Reshaping a minibinder against a DUF5329 protein

The surface covered by the binder was built from a helical stretch rich in lysine and arginine, neighbouring strands carrying more arginines, and a serine-rich loop with an exposed methionine. It belonged to a DUF5329 domain-containing protein from Pseudomonadota, and the binder was a 66-residue helical miniprotein. Nothing was measured in the laboratory: all structures and binding effects were computed predictions.

The target sequence: MRRVVAVLSSCCALAQAAPPPAPVQAEIDALLAGLQASGCEFQRNGRWHAGAEAVAHLQKKRDYLENRDAIRSTEDFIGLAASESSMSSQPYRVRCAGAEPVDSRAWLLQRLQELRRKKP

The starting binder: SAEEIRRRLEKMRDRMEDDLEMAYLSTDDLDPELRREIRRELMEMMRETEEEFDRLFEEVRRYGES

In silico complex, binder last:
């Protein structure tokens, strides 16, 4: 007189956000890893942060946007998460040793072009 | 030490401002009237956070000089 615990496979019970395509995820991972390893600083809202702090911030925005299916390309990530503050609309900037600061959008697009040039 | 206190306050400020920005981003799901109201409050909280930490940094600076 013991019920068999039926594992109910609710095939349609919850709508789940689809992750971005695996190649897109790999490119975003490489961009973030590159930012952290670059030794460059990242400016948001008037203050400069180390690469690890920048990656932590951008990863939070990435996670939120992916859960809403907003990121379908690497360019979506760069534009929606990594180009400007969501709150102030101020551009993010990158400063590397020996170079003038540039907009994060431009810096990341260049890194993306370099990454894609090296793919077989 | 005053330097250690300043460093902890800087980390706290940065975390609070990061959380405010994420809260702002999360308001995209609200209906437009509530979204505007919450965004206005978050912008005010950001301003107040910066002002309060500026006061705290000044107090820590004065402590380190005494």

The binder's first helix made most of the initial contacts, while its second reached the target's Met87. Every mutation was made in the binder, and each mutant was compared with the working design, the best one up to that point.

1. The first mutant combined E21L, M43W and E50Q. Glu21 had hydrogen-bonded to the target's Ser85, Tyr92 and Ser86 backbone, Met43 had rested against target Met87, and Glu50 had grazed target Arg47. The mutant was a poorer predicted binder and was set aside. Trp43 reached the target's Met87 and Ser88, Gln50 found no lasting partner, and Leu21 leaned on target Lys61. Leucine's inability to replace the glutamate's hydrogen bonds was a plausible cause, though not an isolated one.

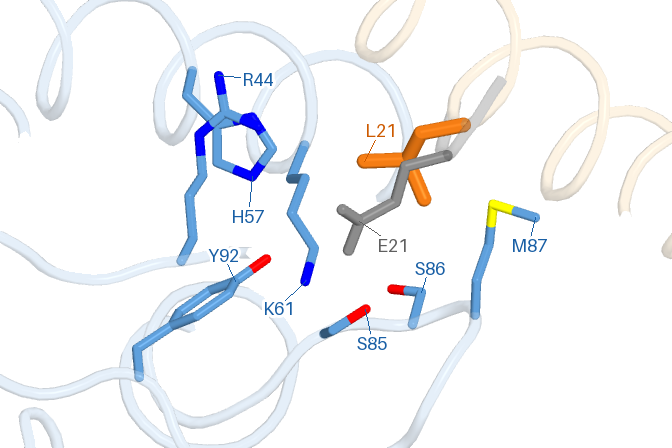
E21L among target residues including Lys61, Ser85, Ser86 and Tyr92, with the old side chain gray, the new one orange and the target's residues blue. Dashes in these pictures mark polar contacts in a single prediction; the text follows the consensus of the predictions, so the two can differ.

2. D18Q neutralized a first-helix aspartate that had formed salt bridges with the target's Arg44 and Lys60 and a hydrogen bond with its His57. The mutation was predicted to be tolerated, but was not adopted. Gln18 lay against Arg44 and His57, suggesting that the charge here was dispensable.

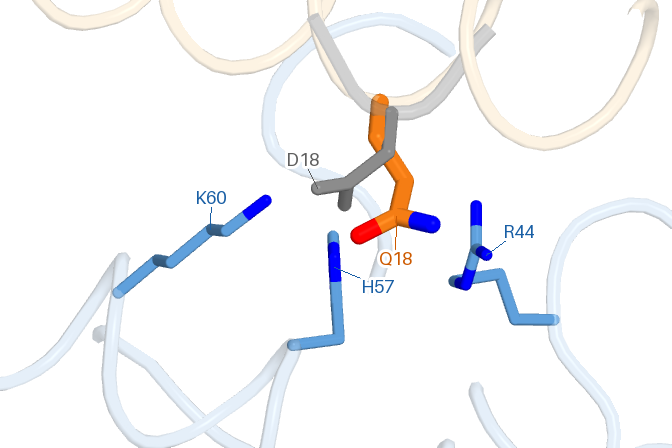
D18Q beside the target's Arg44, His57 and Lys60.

3. Next came R13K, E21F and D29F. Arg13 had lain against the target's like-charged Arg47, Glu21 had bonded to the serine loop, and Asp29, just beyond the first helix, had paired with target Arg68. Predicted binding was far weaker. No reliable bound arrangement emerged; a bulky ring in Glu21's polar site was one possible explanation.

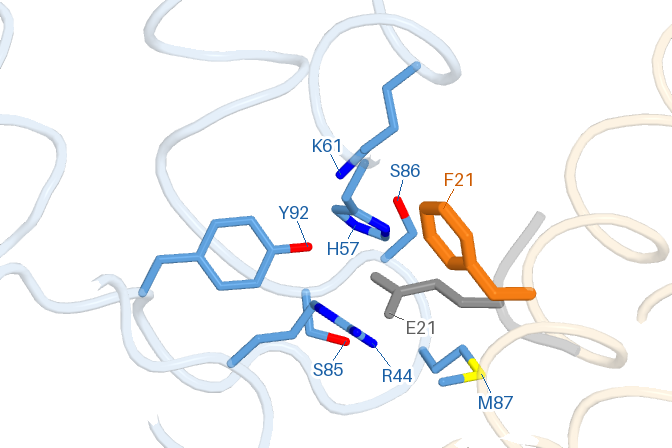
E21F with the target's His57, Lys61, Ser85, Ser86 and Tyr92.

4. R13M, E21P and Y24P altered Arg13 beside target Arg47, Glu21 at the serine loop, and Tyr24, which had covered the target's Ser86 and Met87. The set was predicted to be severely damaging. The binder could not be placed with confidence. Proline lacks the backbone hydrogen a helix needs, so the substitutions may have distorted the main binding helix as well as removing its contacts.

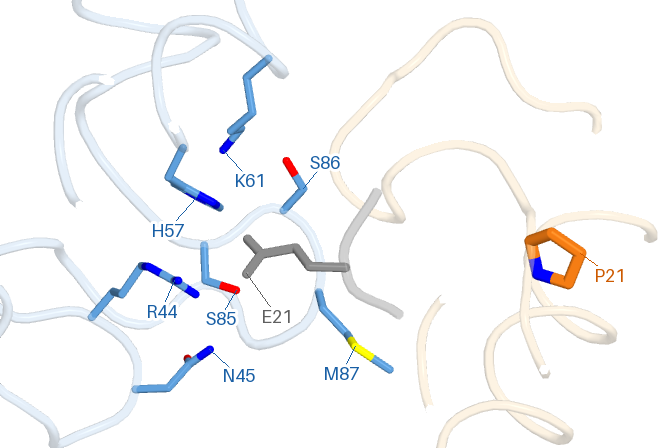
E21P, overlaid on the earlier design's pose, near the target's His57, Lys61, Ser85 and Ser86.

5. E21K, on its own, reversed the charge of the residue bonded to the target's Ser85, Ser86 and Tyr92. It was expected to hurt greatly. With no convincing complex left, this mutant showed that a change at position 21 alone could undo the modelled interface. Lysine probably could not accept the hydrogen bonds that glutamate had, and was repelled by nearby target Lys61.

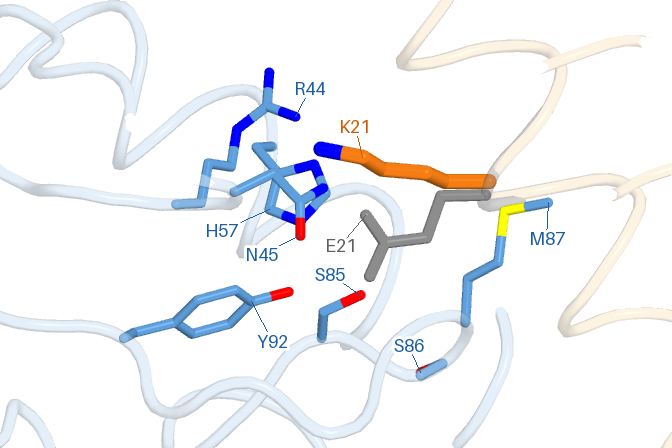
E21K, superimposed on the earlier design's pose, with the target's His57, Ser85, Ser86 and Tyr92.

6. R13M alone removed the positive charge lying against target Arg47. Predicted binding was essentially unchanged, and Arg13 stayed. Met13 still touched Arg47, so a long side chain seemed sufficient, charged or not. This also pointed to the prolines as the trouble in mutant 4.

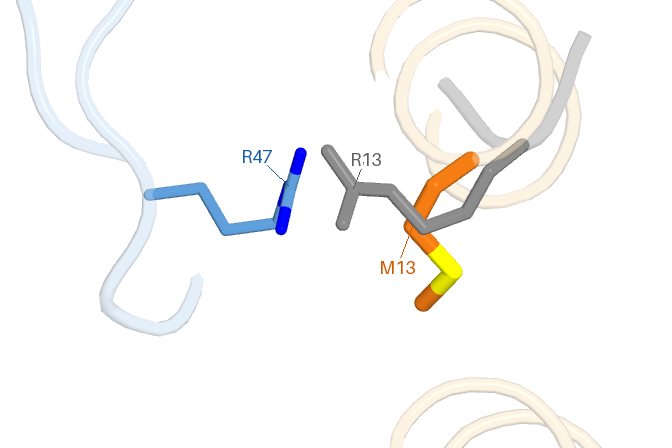
R13M next to the target's Arg47.

7. L42S, M46R and E48R all fell in the second helix. Leu42 had only brushed target Met87, Met46 had rested on it, and Glu48 had made no persistent contact. This was a better predicted binder, and it became the working design. Ser42 settled against Met87, while Arg46 kept that contact and hydrogen-bonded to target Asn45; Arg48 stayed clear of the target. In the first helix, Leu20 now met Met87 and Asp28 engaged target Tyr64. Arginine's long stem and polar tip may have suited this mixed patch, but no mutation was tested separately.

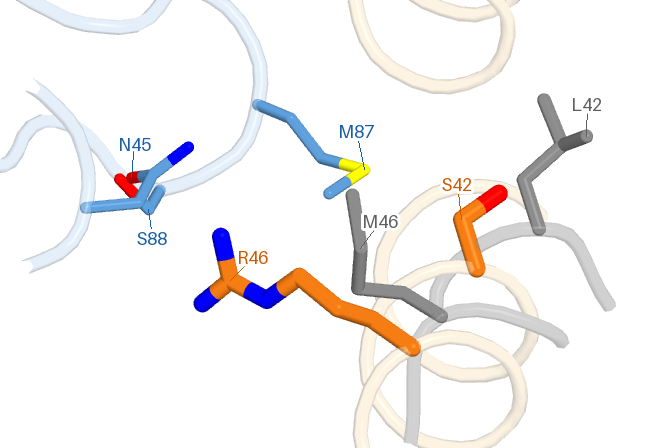
M46R and L42S around the target's Asn45, Met87 and Ser88.

8. D14H, E21L and R46F followed. Asp14 had paired with target Arg47 and touched His49; Glu21 by now had a salt bridge to target Lys61 alongside its hydrogen bonds; Arg46 had spanned the target's Asn45 and Met87. The combination was predicted to be highly damaging. It gave no dependable model of the complex, perhaps because polar contacts were stripped from several sites at once.

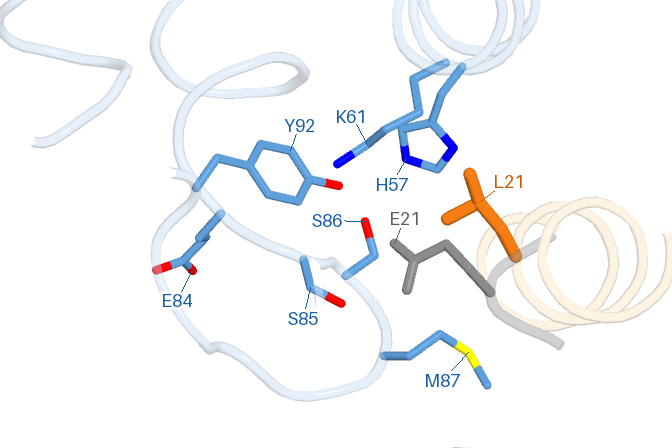
E21L facing the target's Lys61, Ser85, Ser86 and Tyr92.

9. L20F, E21L and M22E changed consecutive residues that had contacted, respectively, the target's Met87, its serine loop and Lys61, and its Lys60 and Lys61. The result was a much poorer predicted binder. Its position on the target was uncertain, so an acid at position 22 apparently could not make up for the one removed next door.

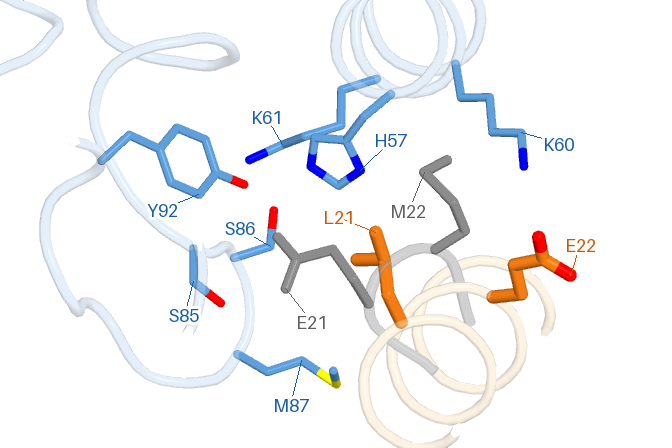
E21L and M22E near the target's Lys60, Lys61, Ser85 and Ser86.

10. E17L replaced a first-helix glutamate that had formed a salt bridge with target Arg47. The mutation was predicted to be advantageous and was carried forward. Leu17 nestled against target Asn45, although binder Asp14 lost its pairing with Arg47 and binder Asp18 its bonds to the target's His57 and Lys60. Those contacts hardly explained the gain. Leucine may have buried surface more effectively or steadied the helix.

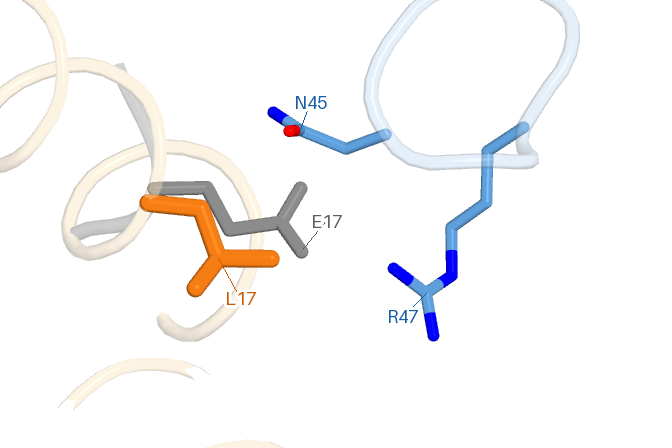
E17L with the target's Asn45 and Arg47.

11. R13L, E21N and L25E were made together. Arg13 had flanked target Arg47, Glu21 had linked the target's Lys61 to its serine loop, and Leu25 had sat among the target's Lys61, Tyr64 and Ser86. Predicted binding weakened sharply. No trustworthy binding mode remained. Asparagine was perhaps too short, and uncharged besides, to stand in for Glu21, while Glu25 put a charge where a hydrophobic group had fitted.

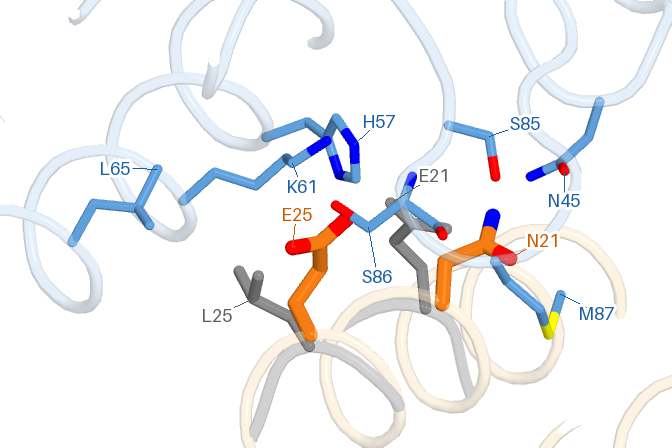
E21N and L25E, laid over the earlier design's pose, with the target's Lys61, Leu65, Ser85 and Ser86.

12. E10Y put an aromatic ring at a first-helix position that had had no regular target partner. It was expected neither to help nor to hurt, and was not kept. Tyr10 lay against target Arg47, and binder Asp14 regained its salt bridge to that arginine, but binder Glu50 lost its own. The gains and losses may have cancelled.

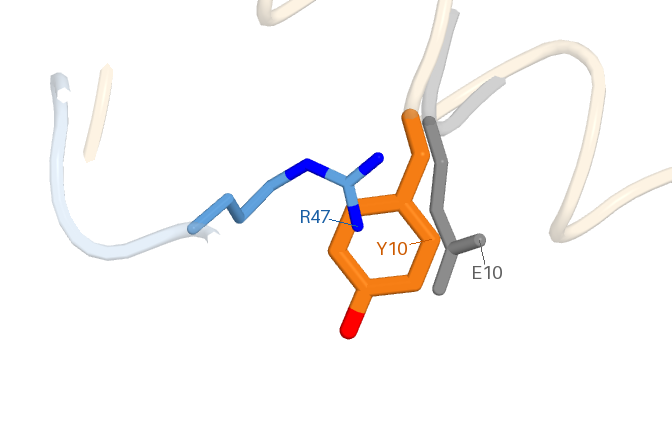
E10Y alongside the target's Arg47.

13. E21R, Y24H and R39Y all bordered the target's serine loop. Glu21 had bonded to Ser85 and Ser86, Tyr24 had covered Ser86 and Met87, and second-helix Arg39 had hydrogen-bonded to the Met87 backbone. These mutations were expected to hurt badly. The complex could not be modelled reliably, consistent with the earlier effect of a positive charge at position 21, though the other changes could have contributed.

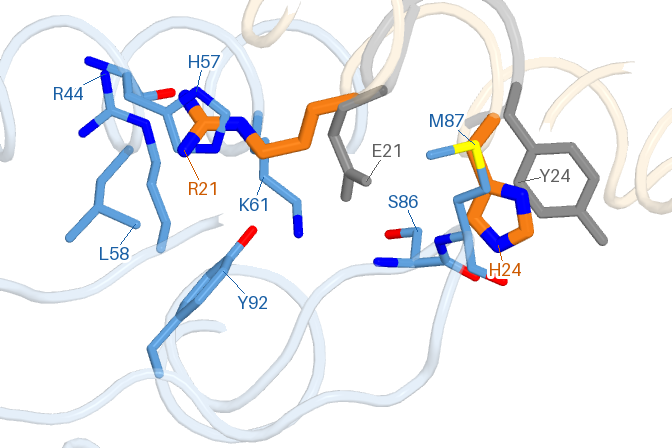
E21R and Y24H, placed on the earlier design's pose, near the target's His57, Lys61, Ser86 and Met87.

14. D14H, D28Q and M43S were spread across the interface. Asp14 had touched target His49, Asp28 had bonded to the target's Tyr64 and Arg68, and Met43 had rested on its Met87 and Ser88. Predicted binding fell steeply. Even with Glu21 retained, no credible placement was found. Removing acids opposite a basic surface while shrinking a hydrophobic contact may have been too much together.

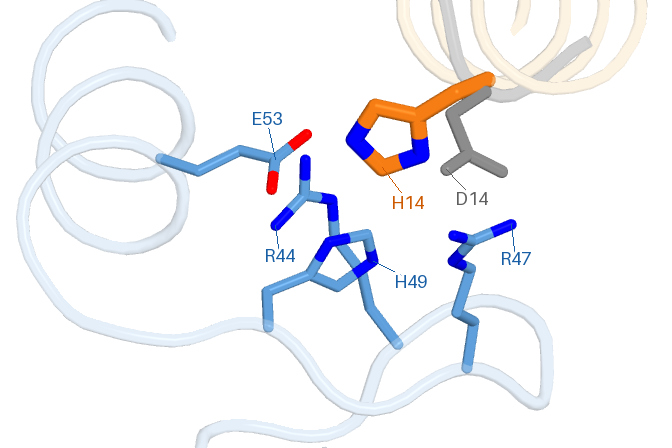
D14H amid the target's Arg44, Arg47, His49 and Glu53.

15. In L25I, M43Y and R46N, the outgoing Leu25 had contacted the target's Lys61, Tyr64 and Ser86, Met43 its Met87 and Ser88, and Arg46 its Asn45 and Met87. The mutant was a far poorer predicted binder. Ile25 no longer reached Tyr64, Tyr43 only skimmed Met87, and Asn46 stayed on Met87 without bonding to Asn45. Side-chain shape and reach appeared to matter, although the blame could not be divided.

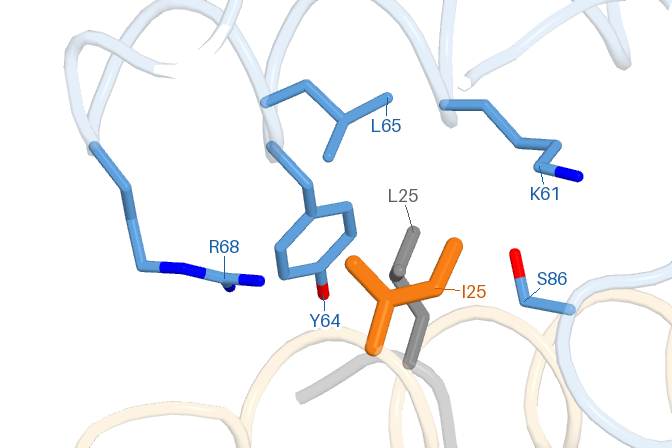
L25I among the target's Lys61, Tyr64, Leu65, Arg68 and Ser86.

16. R13Q and E50D changed residues that had touched and ion-paired with target Arg47, respectively, while Y24L replaced the ring over the target's Ser86 and Met87. The trio was predicted to be very damaging. Gln13 hydrogen-bonded to Arg47 and Asp50 kept the salt bridge, but Leu24 scarcely reached Met87 and left Ser86. Losing the tyrosine's broad cover was the likeliest cause, though it was never tested alone.

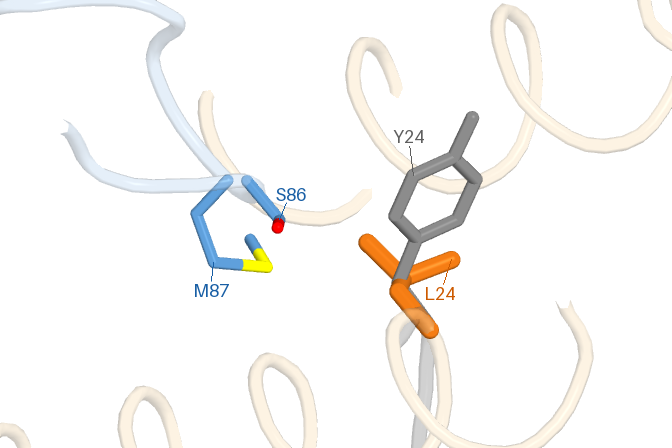
Y24L beside the target's Ser86 and Met87.

17. R46Y, E50M and D54A ran along the second helix. Arg46 had contacted the target's Asn45 and Met87, Glu50 had paired with its Arg47, and Asp54 had had no stable partner. Predicted binding was weaker. Tyr46 preserved the contacts at its position, but Met50 merely grazed Asn45, Ala54 stayed unengaged, and binder Asp28 let go of target Tyr64. Reduced negative charge opposite a basic target may have contributed.

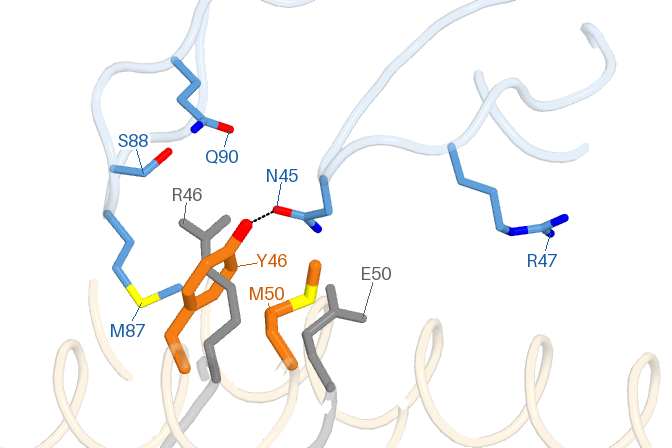
R46Y and E50M with the target's Asn45, Arg47, Met87 and Ser88.

18. E10Y, S26K and D29V changed opposite ends of the binding face. Glu10 had been unengaged, Ser26 had touched target Tyr64, and Asp29 had formed a salt bridge with target Arg68. Predicted binding was stronger, making this the new working design. Tyr10 met target Arg47, Lys26 lay against Tyr64, and Val29 kept contact with Arg68 without the charge pairing. Since E10Y alone had been neutral, the gain probably involved S26K, D29V or both, perhaps through added nonpolar contact.

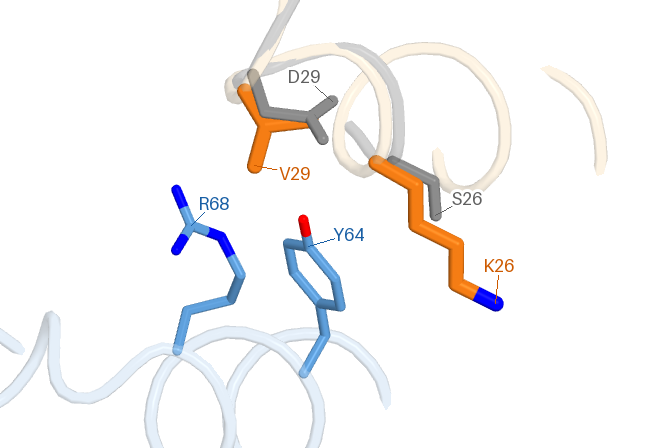
D29V and S26K against the target's Tyr64 and Arg68.

19. L20K, M22L and D28N altered Leu20 on target Met87, Met22 on the target's Lys60 and Lys61, and Asp28, which had bonded to its Tyr64 and Arg68. The combination was expected to hurt, and was dropped. Leu22 kept the methionine's partners, but Lys20 largely withdrew from Met87. Asn28 lost Tyr64 and held Arg68 by a hydrogen bond in place of a salt bridge. The changes at positions 20 and 28 therefore seemed the likelier causes.

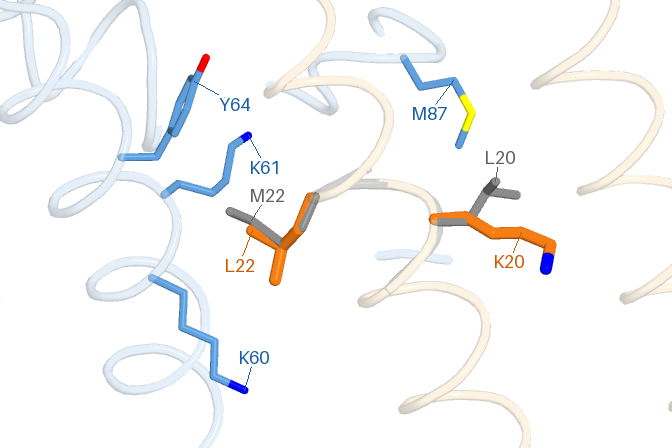
M22L and L20K near the target's Lys60, Lys61, Tyr64 and Met87.

The best design overall was mutant 18, carrying E10Y, E17L, S26K, D29V, L42S, M46R and E48R. It was a far better predicted binder than the starting design, with a confidently modelled interface.

Its sequence: SAEEIRRRLYKMRDRMLDDLEMAYLKTDVLDPELRREIRRESMEMRRRTEEEFDRLFEEVRRYGES

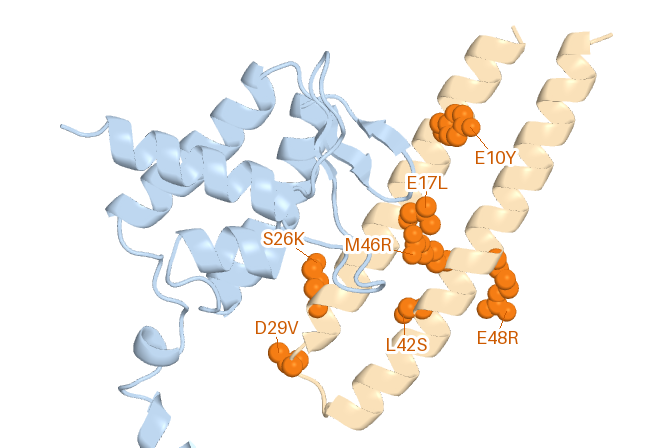
The final complex, with the target pale blue, the binder pale orange and side chains that differ from the start shown as orange spheres.

Above all, the predictions favored glutamate at binder position 21, bridging the target's Lys61 and its Ser85 and Ser86. Every mutant that replaced it fared worse, although only lysine was tried alone. Around it, they favored close cover of the target's serine loop and Met87 by binder Leu20, Tyr24 and Met43, supported by Arg39, Ser42 and Arg46. Against the target's helix, the preferred binder residues were Leu25 for nonpolar contact and Asp28 for bonding to Tyr64 and Arg68, with Lys26 and Val29 alongside. Most of these preferences came from combined mutations and were correspondingly less certain.

Despite the target's many positive charges, not every salt bridge was needed for predicted binding. Leucine against target Asn45 was favored over glutamate at binder position 17, position 18 accepted glutamine, and position 13 accepted methionine. The things to avoid, as the models had it, were a positive charge at position 21, prolines in the first helix, thinner cover over target Met87, and combinations that removed the binder's acids at positions 14 or 28.